Interviewer: The target is the protein component of ribonuclease P from Eggerthellaceae, and the binder is a nanobody.

Target sequence: MRNTIKSSTEISSIFTHGKRYNTSGMTLIVLDAQHGPSGRVAFIAGKKNGNAVWRNAAKRRMRALCADFGGSISGLDIVFLAKRRILQLPYQKLQNEGMKIMRSLRKEEAQRNEQEA

Starting nanobody: DVQLVESGGGLVQAGGSLRLSCAASGFTVGDSSMYWGRQAPGKGREWVSGILAKSGRAAYASSVKGRFTISRDNAKNTLYLQMNNLKPEDTALYYCVKLVISGSDDDNDYDYEEYWGQGTQVTVSS

Predicted complex (target, then binder):
């Protein structure tokens, strides 16, 4: 379950304003969603870090990790940004590190929803 | 060719102020999303503040919000960072970055490119 961010302008906004959460293999860039409660995600593997084969593999890994985390988070836009080493690290390490961040974000959003209720 | 040249760093006592400048060439500052980053000794790079293309909306890291102000002057083609109430933990090499996001949602094939200046040193003594 993913709502995909669909424009370079919106990605640029998230890059420019979002809060960074770094892991050993990727960075999550998080910004409050601009429209409604739906959350969206994007996966970016820069051409400066590898060729098309690497880029596709890196994005595929981040999509799998995102699914393991439970998908998008209501109220947030999240860019998953691959670091060069993402394919050299154990999947479980990436999973553990990313899950800690995603759980923290879900907890913060749940607290916001309780306050609004 | 995109070039970014930072200036305005220096030694300042805690509580003091500095204004950093980032002189840009090869593009128009107001048409680009740009940000300031910093790197303290022995640490990784840290995002500090960003300003959006066109609208000029700004955002700040929590550690600098209320003390730093990002701005730009399109006539001088220069990005600024006004830094007030400086603290020793603000000591770092500061650099400006031009951000370009390209690509489309087809195959989710976005790319990004960052153009970096060489930086200007800010040292805050206690």

Where is the site?

Designer: It centres on the target's N-terminal stretch, K6 to R20, with I44, K47, R55 and K59 alongside. All structures and binding changes here are computed, not measured. Numbering is sequential along each chain rather than by an antibody scheme. Each variant carries swaps in the nanobody and is compared with the template, the best design so far.

Interviewer: Is L52->F, in CDR2, likely to gain or lose affinity?

Designer: Likely to lose a great deal. Leucine rests against target S13, T16 and H17. Phenylalanine reaches T9 and S12 but leaves T16, suggesting that the ring fits this helix less well.

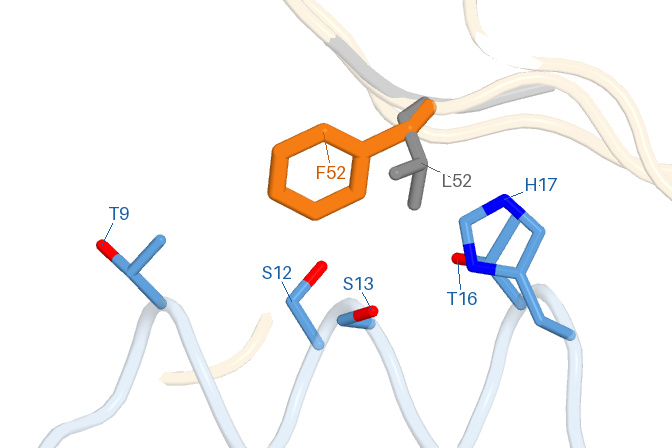
L52->F near target S13, T16 and H17, with the old side chain gray, the new one orange and target residues blue. In every panel, a dashed line is a polar contact in that particular model; the description keeps to bonds found in a majority of the models.

Interviewer: Would A58->N + D109->Y + Y110->H strengthen the grip?

Designer: No, the predicted grip weakens. In CDR3, position 109 loses its salt bridges to target R55 and K59, and histidine at 110 keeps only part of tyrosine's hydrogen bonding to the target backbone. Position 58 grazes target H17 either way. No single swap can be blamed.

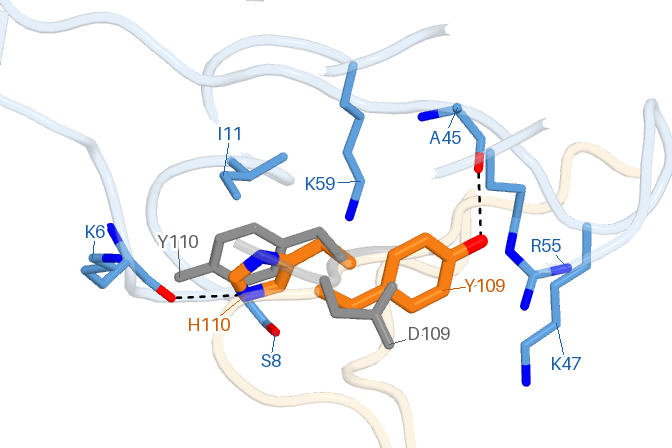
Y110->H and D109->Y with target K6, S8, R55 and K59.

Interviewer: Where does L99->K belong: stronger binder, weaker binder or no change?

Designer: Much weaker, by prediction. This CDR3 leucine lies against target F15, and with lysine no reliable pose emerges. A charge probably suits that hydrophobic contact poorly.

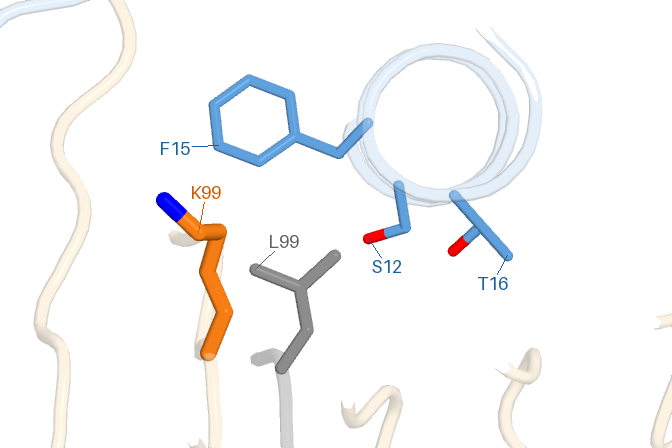
L99->K with target S12, F15 and T16.

Interviewer: Does A58->Y + I101->L + Y112->F strengthen or weaken the complex?

Designer: It is predicted to weaken it greatly. In the template, binder I101 and Y112 both touch target F15, while A58 is peripheral. The variant's placement is too uncertain to show which contacts change.

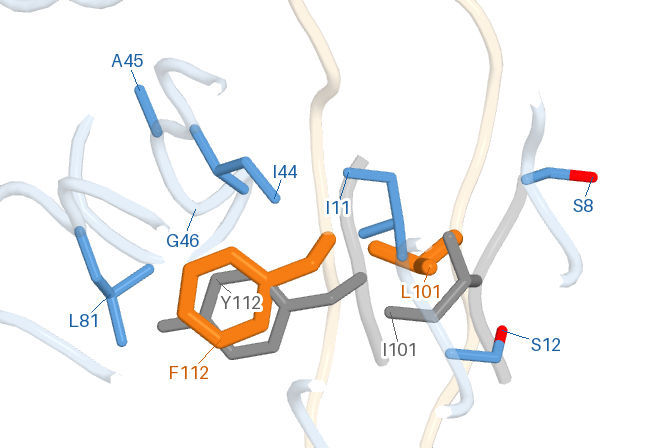
Y112->F and I101->L with target I11, S12, I44 and L81.

Interviewer: How do you assess the affinity of I101->F?

Designer: Likely far lower. Isoleucine nestles among target S8, I11, S12 and F15. Phenylalanine trades S8 for I44, while binder S33 and W47 lose contacts around target T16 and H17. The extra bulk may disturb the wider fit.

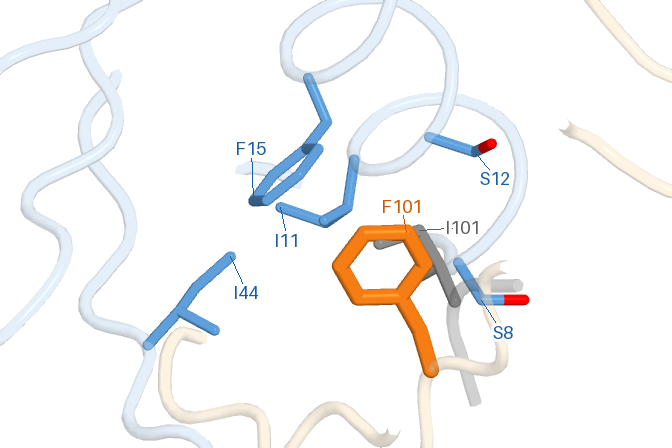
I101->F with target S8, I11, S12, F15 and I44.

Interviewer: Would L99->D tighten the hold?

Designer: No, the modelled hold is far weaker, with no dependable pose. Both charges fare badly here, which suggests that target F15 needs a nonpolar partner.

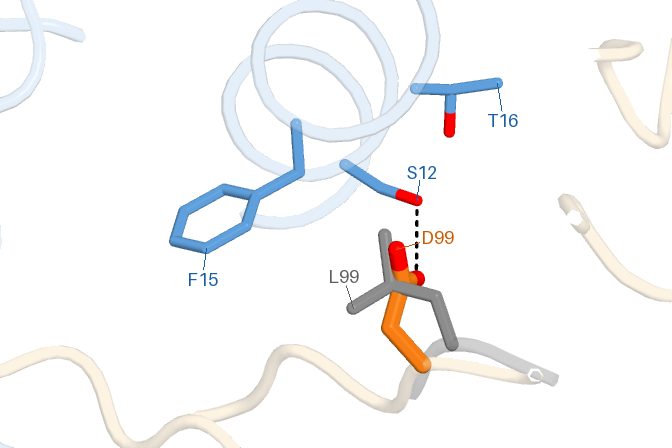
L99->D with target S12, F15 and T16.

Interviewer: Is D109->E stronger, weaker or unchanged?

Designer: Essentially unchanged in the prediction. Glutamate keeps the salt bridges to target R55 and K59, although the backbone of binder Y110 loses its hydrogen bond to R55. Either acid seems to serve, and the template keeps aspartate.

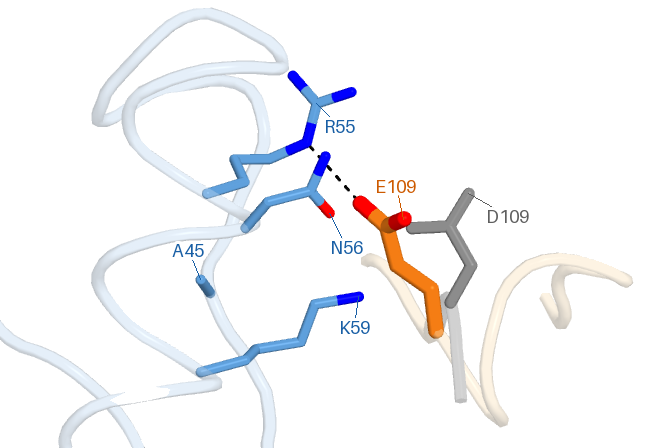
D109->E with target R55 and K59.

Interviewer: What does A59->L + L99->M + D109->S do to the complex?

Designer: It weakens the modelled complex. Leucine adds target T16 to its H17 contact, and methionine still meets F15. Serine gives up the salt bridges and hydrogen-bonds to target R63 as the pose shifts. The lost charge may matter, but it isn't isolated.

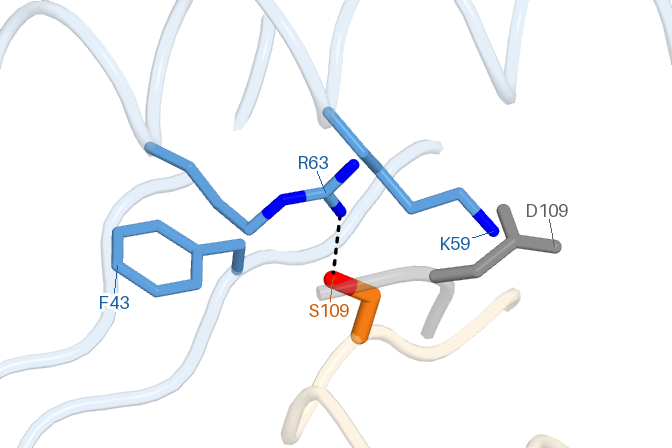
D109->S with target F43, K59 and R63, the old binder laid onto the new pose.

Interviewer: Should I51->N gain or lose affinity?

Designer: It is likely to lose some. Either residue only brushes target T16, but the neighbouring binder L52 loses its contact there. The effect may be indirect, through the shape of CDR2.

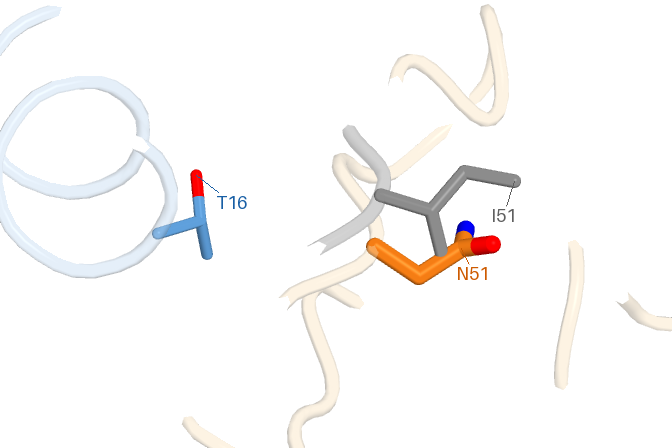
I51->N with target T16.

Interviewer: Would R57->N improve the grip?

Designer: No, predicted binding stays roughly level, and arginine remains. Packing against target H17 goes, but the hydrogen bond to it comes from the binder's backbone and survives the swap.

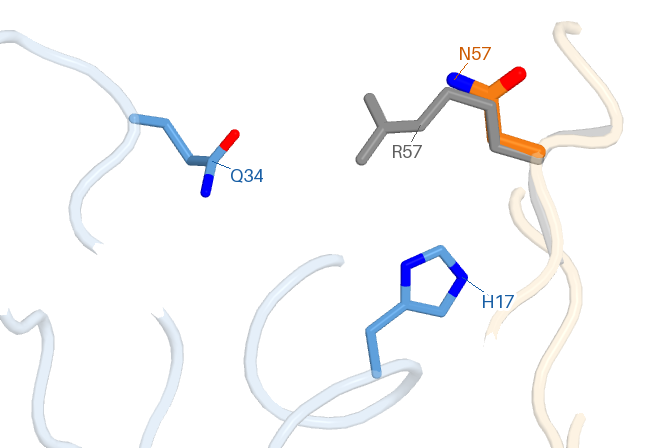
R57->N with target H17 and Q34.

Interviewer: How would you class I101->L alone?

Designer: As a much weaker binder in the prediction, with no trustworthy pose. Leucine has isoleucine's size but branches farther from the backbone, so the patch around target I11 and F15 appears sensitive to shape.

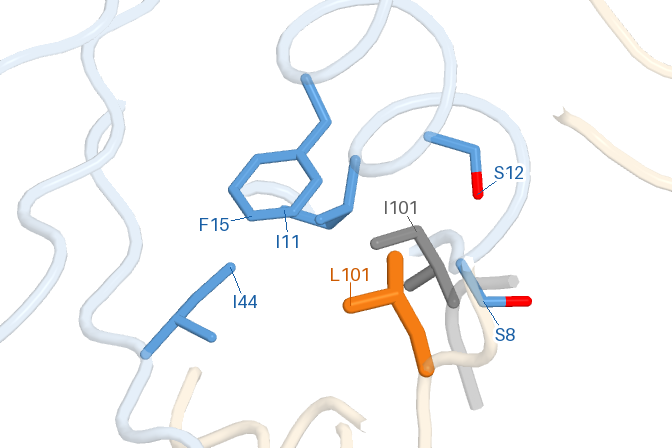
I101->L with target S8, I11, S12 and F15.

Interviewer: Does S33->K + A59->Y + D111->N strengthen or weaken the complex?

Designer: It is expected to weaken it sharply. In the template, S33 in CDR1 hydrogen-bonds to target S12, A59 touches target H17, and D111 bonds to the backbone of target K47. The variant cannot be placed reliably, so the cause stays open.

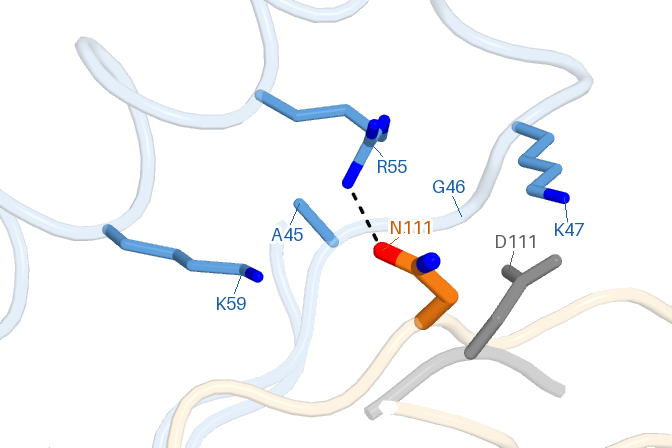
D111->N with target G46, K47 and R55.

Interviewer: Is A59->N likely to gain or lose affinity?

Designer: Likely to gain. Alanine simply leans on target H17. Asparagine keeps that contact and adds a hydrogen bond to the H17 backbone, a plausible source of the gain. This variant becomes the template.

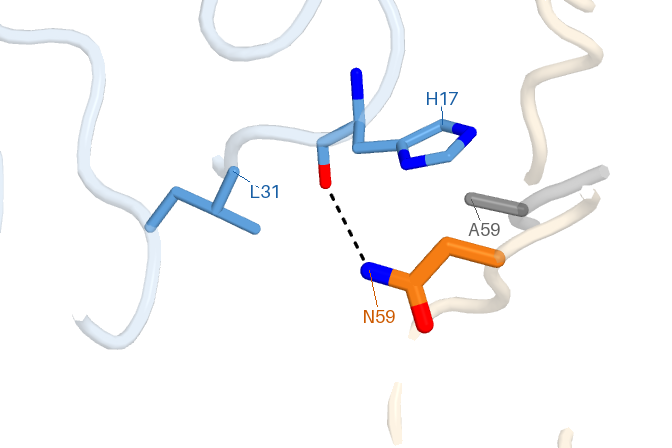
A59->N with target H17 and L31.

Interviewer: Would N59->A + L99->V + I101->F strengthen the grip?

Designer: No, the computed grip is far weaker. The new bond to target H17 disappears, valine makes no consistent contact, and position 101 leaves target S8. Alanine at 59 and phenylalanine at 101 are each unfavorable separately, so this says little about valine.

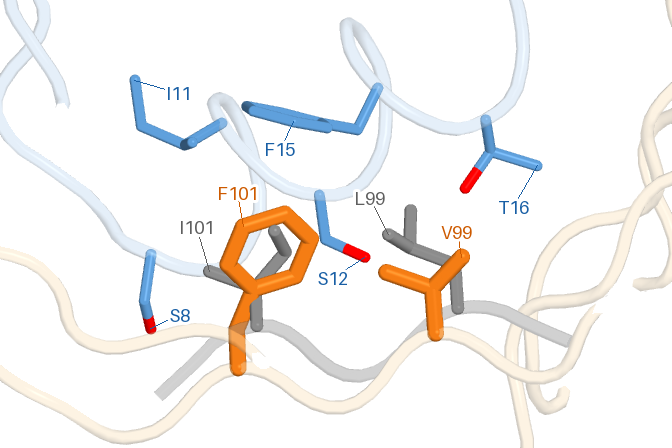
I101->F and L99->V with target S8, I11, S12 and F15.

Interviewer: Stronger, weaker or no change for S33->D + S104->D + Y112->P?

Designer: Predicted stronger, and all three swaps enter the template. D33 keeps serine's contacts with target S12 and T16, while position 104 has no lasting contact before or after. Proline retains target F15 and I44 but gives up G46, K48 and L81. These contacts don't explain the gain. Added negative charge may suit this basic target, or proline may stiffen CDR3.

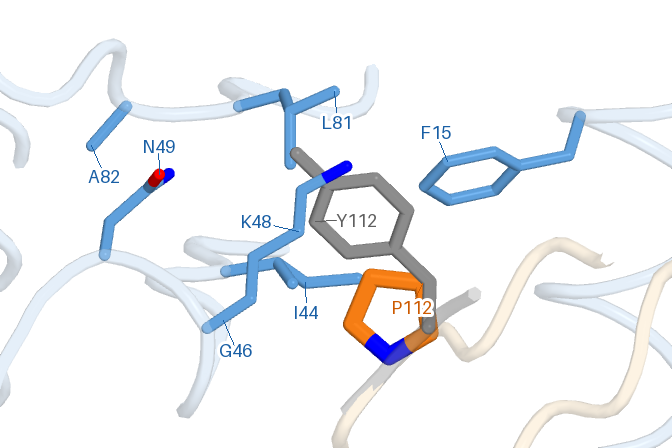
Y112->P with target F15, I44, G46, K48 and L81.

Interviewer: Does D105->S strengthen or weaken the complex?

Designer: Neither, as modelled, so aspartate stays. Serine drops the contact with target S7 and the bond to the S8 backbone, only skimming K6. Binder Y110 picks up contacts with target I5 and I44, which may compensate.

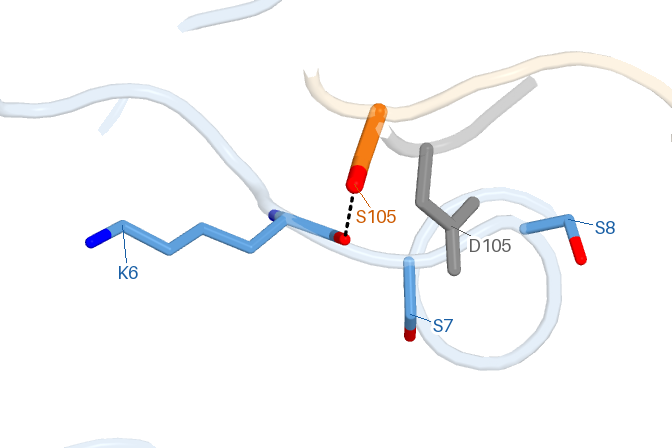
D105->S with target K6, S7 and S8.

Interviewer: What is your assessment of G50->K + N59->G + Y110->F?

Designer: Likely to lose affinity. Positions 50 and 59 lose their hydrogen bonds to target H17. Phenylalanine, lacking a hydroxyl, loses those to the backbone of target K6 and S7. Binder D33 also lets go of target S12 and T16. Any of these could contribute.

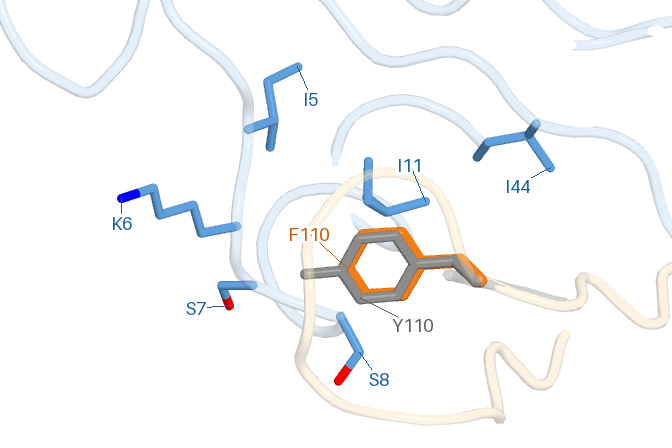
Y110->F with target K6, S7, S8, I11 and I44.

Interviewer: Would L99->V by itself strengthen the grip?

Designer: Yes, predicted binding strengthens, and the swap is kept. Valine touches target S12 and F15 just as leucine does, so the local contacts don't explain it. Elsewhere, binder Y35 gains target R20 and binder W47 stops packing against T16. The smaller side chain may let the nanobody settle differently.

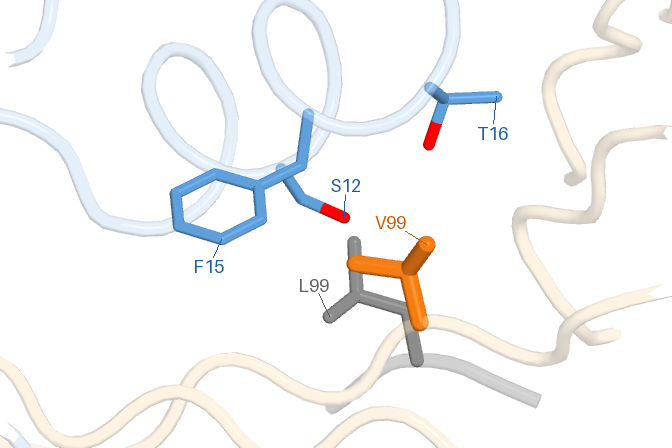
L99->V with target S12, F15 and T16.

Interviewer: Which design is best overall?

Designer: The one carrying S33->D + A59->N + L99->V + S104->D + Y112->P. It is predicted to bind far better than the start, with a confidently modelled interface.

Its sequence: DVQLVESGGGLVQAGGSLRLSCAASGFTVGDSDMYWGRQAPGKGREWVSGILAKSGRANYASSVKGRFTISRDNAKNTLYLQMNNLKPEDTALYYCVKVVISGDDDDNDYDPEEYWGQGTQVTVSS

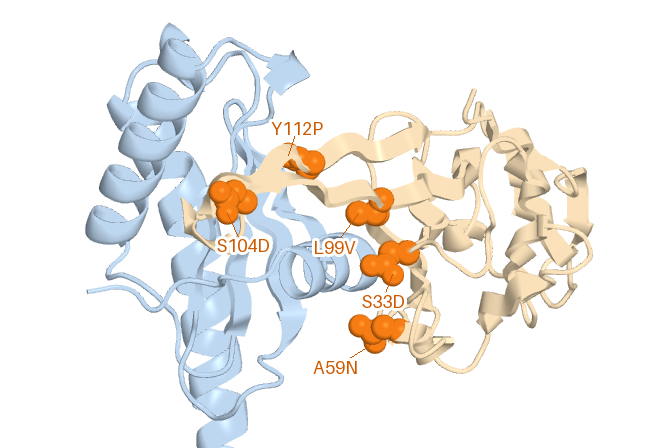
The final complex, with the target pale blue, the binder pale orange and side chains that differ from the start as orange spheres.

Interviewer: What does this target want from a binder?

Designer: The predictions favor closely fitted nonpolar side chains around target F15: valine at binder 99 and isoleucine at 101, with proline accepted at 112. Near target T16 and H17, they favor leucine at 52, isoleucine beside it at 51, and a hydrogen-bonding asparagine at 59. The best design also keeps an acid at 109 for target R55 and K59, a tyrosine at 110 for the target backbone, and a small polar residue at 33 for target S12, though those features are only ever removed alongside other swaps.

The predictions argue against charge at 99, phenylalanine at 52 or 101, and even the conservative leucine at 101. At those positions, the target seems to need a particular shape as well as a nonpolar surface.